A lone glutamate lay among the phenylalanines and aliphatic residues on the strands of the site studied here, a charge on an otherwise oily surface bordered by loops. The target was beta-galactosidase-1-like protein 2 from Boreoeutheria, possibly a single domain of it, and the binder was a 63-residue minibinder. All structures and effects described here were predicted, and none was measured.

Target sequence: MTSHWFLIPHRKLPRFPDSWKVVTSHVQGPAFFLSHLRAGDPPQGTFIKIKGWRKGVIFINGQTLGRYWNIGPQETLYVPAVWLHPGINEIVMFEELKGGIRIYFSREAKLGF

Starting binder sequence: MIEIKELELKGKKYPAVLTPNHVYYLVLGKVFSHPIGSSFEESVEEYKEFLKKNEPELLKKIE

The starting design, which the model could not place on the target with confidence, served as the first running best. Every change was made in the binder.

Against the target, the V31M variant was predicted to perform worse than the running best. A longer, more flexible methionine replaced the branched valine in the binder's fourth strand. Neither design had a reliable pose, so contacts could not explain the decline, and V31 stayed.

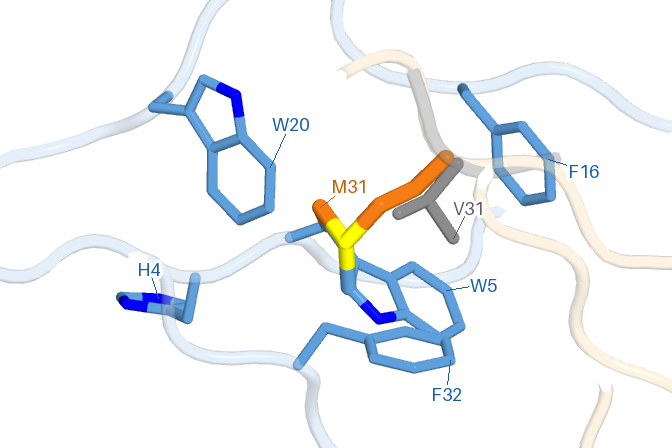
V31M, with the old binder laid onto the new pose, the old side chain gray, the new one orange and target residues, including F16, W20 and F32, blue. In every panel, a dashed line is a polar contact in that particular model; some don't hold up in repeat predictions, and the text doesn't count them.

According to the structural model, I36K increased binding to the target. The binder now had a definable pose, although the new lysine, in a loop, made no consistent contact with the target. Exchanging a hydrophobic side chain for a charged one may have helped indirectly, perhaps by suiting an exposed position. This variant became the running best.

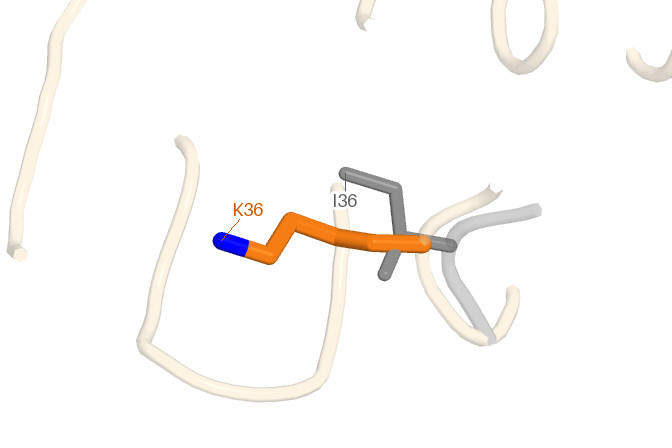
I36K, with no target residue close enough to be drawn.

The predicted consequence of H22R was greatly weakened binding. In the binder's third strand, H22 had rested against target loop residues N61 and G62 and hydrogen-bonded to the N61 backbone. With arginine, the pose became uncertain. The histidine's bond may have mattered in this sequence context, and H22 was retained.

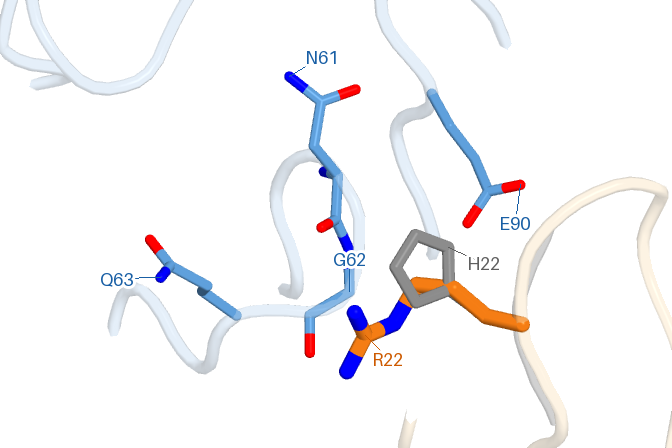
H22R laid onto the earlier design's pose, near target N61, G62, Q63 and E90.

I2T, E6T and S33A were introduced together, and the computed outcome for binding was essentially no change. In the N-terminal loop, I2 had contacted target W20 and L34, whereas the smaller threonine reached only W20. In the first strand, E6 had lain against target F16, which T6 merely grazed. In the fourth strand, A33 traded the serine's hydrogen bond to the target G62 backbone for packing on target F59, and binder Y24 lost contact with G62. These contacts were either dispensable or offset by the gain. The running best stood.

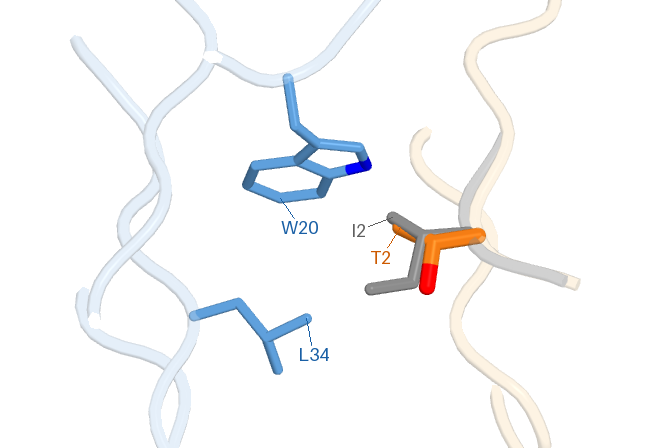
I2T beside target W20 and L34.

Computationally, the binder carrying Y14F, P15S and L26F bound very unfavorably compared with the running best. In the second strand, Y14 had only brushed target F16, while P15 had packed against target I8 and F16. In the third strand, L26 had fitted against target I8, F32 and F94. The variant had no dependable pose and was discarded. A polar serine may have suited the hydrophobic loop residues poorly, or phenylalanine may have crowded the leucine's space, but the effects could not be separated.

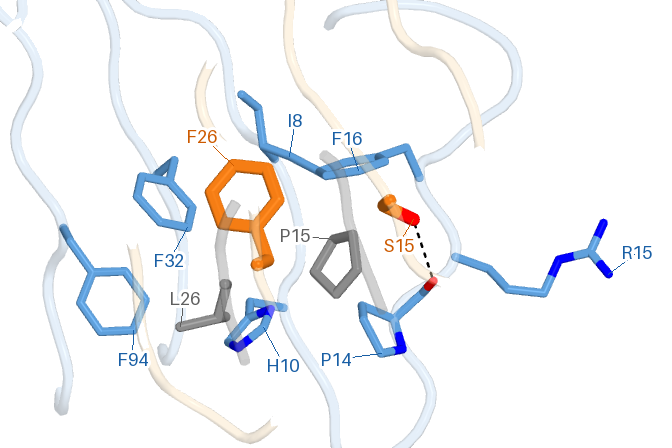
L26F and P15S among target residues including I8, F16, F32 and F94.

Relative to the running best, the variant with E6Q, Y24R and L26I was expected to bind far worse. It could not be placed reliably, leaving no counterpart to the contacts of E6 with target F16 or of L26 with its hydrophobic patch. Y24, in the third strand, had packed against target F32, F59, G62 and V92 while hydrogen-bonding to target E90. Arginine could in principle pair with that glutamate, but it lacks an aromatic ring for the surrounding surface. This was a plausible but unisolated cause, and none of the changes was kept.

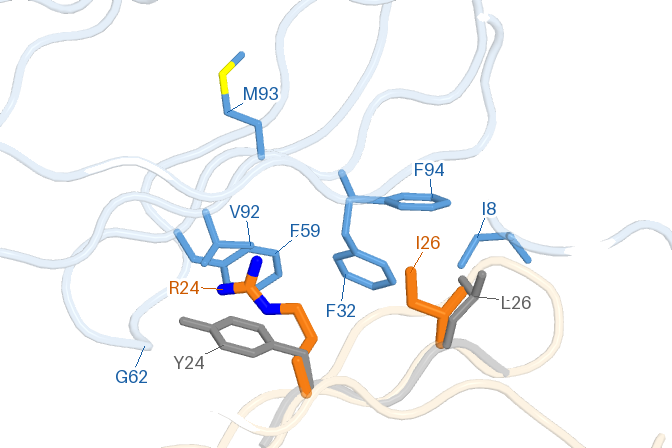
Y24R and L26I laid onto the earlier design's pose, near target residues including F32, F59, V92 and F94.

Against the target, the E3I variant performed worse than the running best in the prediction. Glutamate and isoleucine alike only skimmed target W20 from the first strand, and neighboring binder I4 gained contacts with target F16 and D18. The contacts did not account for the decline. E3 remained.

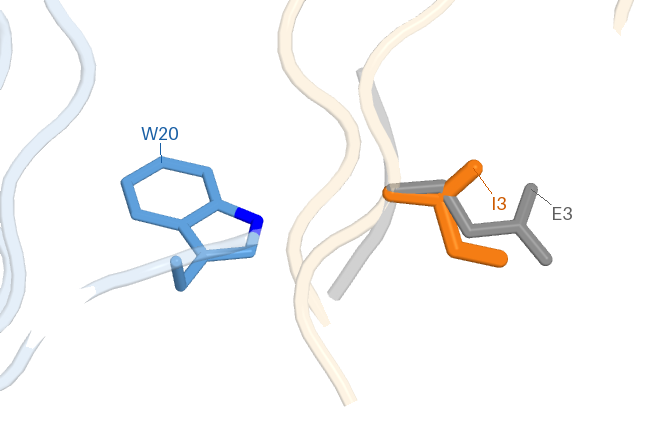
E3I near target W20.

In the structural model, S33N decreased binding to the target. Asparagine preserved the hydrogen bond to the target G62 backbone and added packing against target F59 and G62, while binder Y24 lost its contact with G62. That same loss had accompanied S33A without an overall penalty, so it was an incomplete explanation. The position may simply have favored a small side chain, and serine was kept.

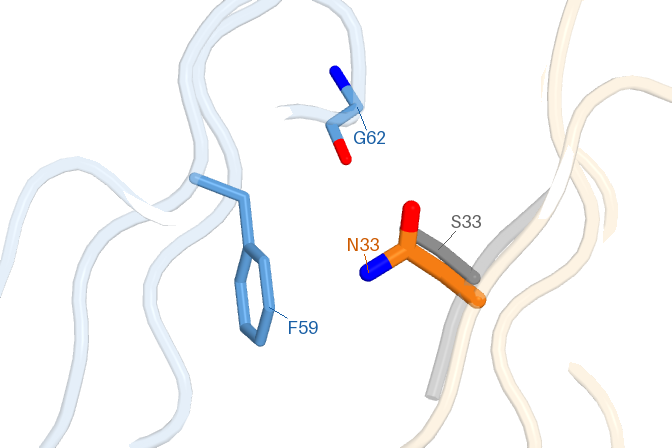
S33N beside target F59 and G62.

For I2P, H34L and E45K together, the predicted consequence was strengthened binding. P2 maintained the isoleucine's contacts with target W20 and L34. Positions 34, in the fourth strand, and 45, in the first helix, had no persistent target contact before or after. Elsewhere, binder I4 gained target F16 and binder S33 settled against target F59 and G62, while H22 stopped packing against target N61. A stiffer N-terminus or altered surface charge may have adjusted the fit, though no single change could be credited. All were carried into the new running best.

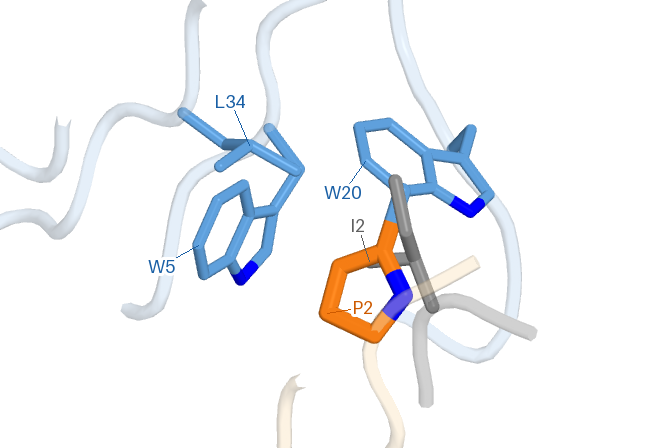
I2P near target W5, W20 and L34.

L7V, H22R and V31P were made together, and the modelled outcome for binding was a large improvement. Position 7, in the first strand, remained without a stable target contact. R22 packed against target N61 and G62 and hydrogen-bonded to the G62 backbone, where histidine had bonded to that of N61. P31 kept the valine's contacts with target F32, F59 and F94 and added target V57, suggesting that its compact ring suited this hydrophobic patch. Binder I4 exchanged target F16 for D18, and binder V17 lost target F32.

Because H22R alone had been strongly unfavorable in an earlier background, its effect appeared to depend on the rest of the binder, unless its companions simply outweighed it. This variant became the running best.

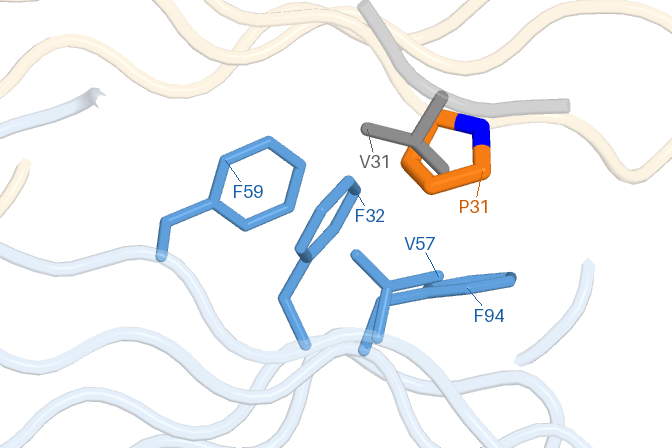
V31P among target F32, V57, F59 and F94.

The binder carrying P2V, P15M and Y25V was computed to bind much less favorably than the running best. P2 had by then been contacting target F6, W20 and L34, of which valine kept only W20. M15 still lay against target F16, and third-strand position 25 still only grazed target F32. Binder M1 lost target W20, I4 lost target D18, and Y24 lost its hydrogen bond to the target G62 backbone. Removing the prolines may have loosened the backbone that positioned these contacts. The variant was set aside.

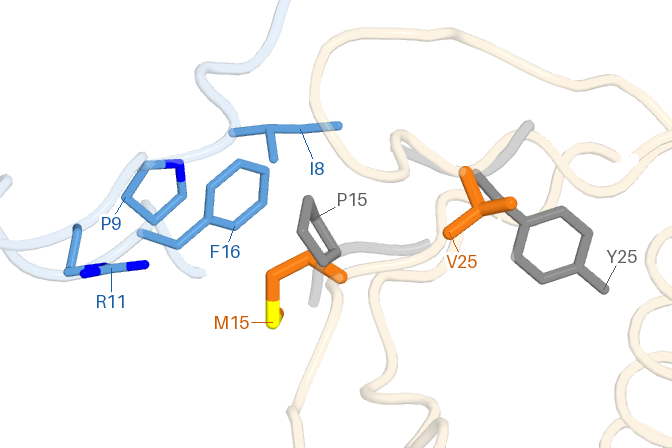
P15M and Y25V near target I8, P9, R11 and F16.

Relative to the running best, Y24F, L28K and P31V together were predicted to bind far worse. No trustworthy pose remained. Phenylalanine lacks the hydroxyl that had allowed Y24 to hydrogen-bond to target E90 and the G62 backbone, and P31V removed the proline from the patch around target V57. L28, in a loop, had made no lasting target contact. The hydroxyl and the proline were the likelier losses, although neither was tested alone here, and the running best was unchanged.

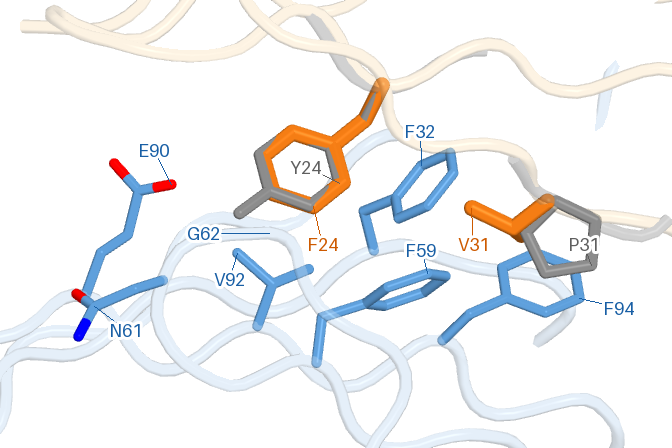
Y24F and P31V laid onto the earlier design's pose, near target residues including F32, F59, G62, E90 and F94.

Against the target, the P31I variant performed far worse than the running best in the model. Isoleucine still met target F32, F59 and F94 but missed V57. Binder V17 regained target F32, while M1 lost target W20, I4 lost target D18, and R22 lost its hydrogen bond to the target G62 backbone. This isolated change showed that hydrophobicity alone was insufficient at position 31. The proline's shape or backbone restraint probably helped seat the wider interface, and it was retained.

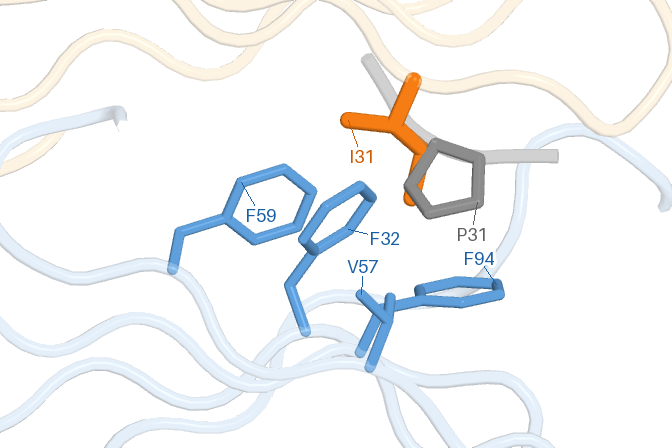
P31I among target F32, V57, F59 and F94.

According to the structural model, P2M, P15W and P31V sharply decreased binding to the target. The pose shifted, and the bulky W15 lay against target P9, H10 and K12 instead of F16. M2 kept target W20 and L34 but lost F6, and V31, like isoleucine, missed target V57. Binder V17 gained target F32 as I4 lost target S19. The tryptophan may have displaced the binder, but the loss of P31 was also a credible cause. These changes were dropped.

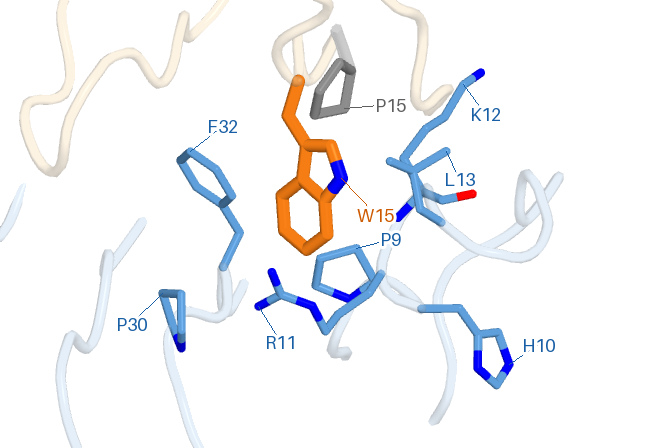
P15W near target residues including P9, H10, R11 and K12.

The predicted consequence of R22M, G29H and P31M was severely weakened binding. The binder's placement became uncertain. Methionine at position 22 had no side-chain donor for the target G62 backbone, and at position 31 it replaced a rigid ring with a flexible chain. Histidine added bulk in a loop where G29 had just skirted target F94. Any of these could have contributed, and none was adopted.

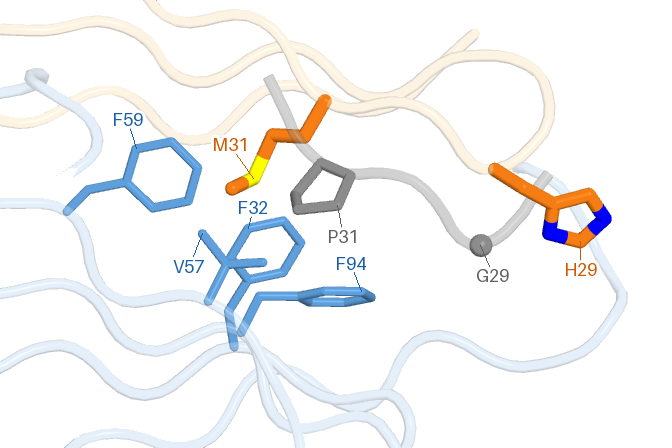
P31M and G29H near target F32, V57, F59 and F94.

R22I, Y24L and F32T were combined, and the computed outcome for binding was a steep decline. The model gave no reliable pose. The aliphatic side chains at positions 22 and 24 could not supply hydrogen bonds to target G62 or E90, and leucine offered no aromatic face. Binder F32, in the fourth strand, had made only marginal contact with target F59, though it may have supported the fold. Individual contributions were unresolved, and the running best stood.

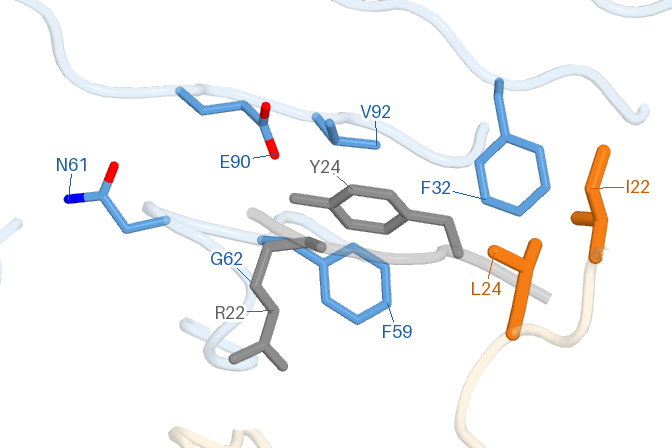
Y24L and R22I laid onto the earlier design's pose, near target residues including F59, N61, G62 and E90.

The best design overall was the variant that added L7V, H22R and V31P to the earlier I36K, I2P, H34L and E45K. It had a confidently modelled interface and was predicted to bind far better than the starting design.

Final binder sequence: MPEIKEVELKGKKYPAVLTPNRVYYLVLGKPFSLPKGSSFEESVKEYKEFLKKNEPELLKKIE

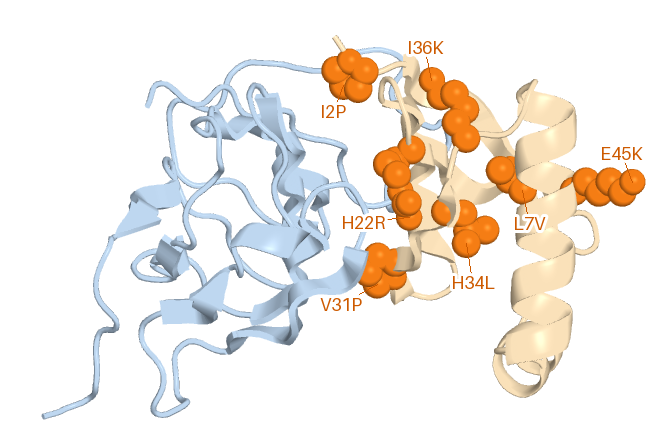
The final complex, with the target pale blue, the binder pale orange and side chains that differ from the start shown as orange spheres.

For this target, the predictions favored hydrophobic strand packing with a few well-placed hydrogen bonds. Binder position 31 was best served by proline against target F32, V57, F59 and F94, with leucine at position 26 also covering F32 and F94. Position 24 appeared to need tyrosine, whose ring lay on target F32, F59 and V92 and whose hydroxyl could bond to E90 and the G62 backbone, although it was never replaced alone. Binder T19 also hydrogen-bonded to target E90. Beside target G62, the favored arrangement was a small serine at position 33 and a hydrogen-bond donor at position 22, with arginine accepted only in the later background. At the edge, proline at position 2 met target F6, W20 and L34, and proline at position 15 met target F16.

The predictions disfavored isoleucine at positions 3 and 31, asparagine at position 33, and combinations that removed P15, L26, P31 or the polar groups at positions 22 and 24. Added contacts did not by themselves improve predicted binding, whereas a lysine at position 36, with no steady target contact, did.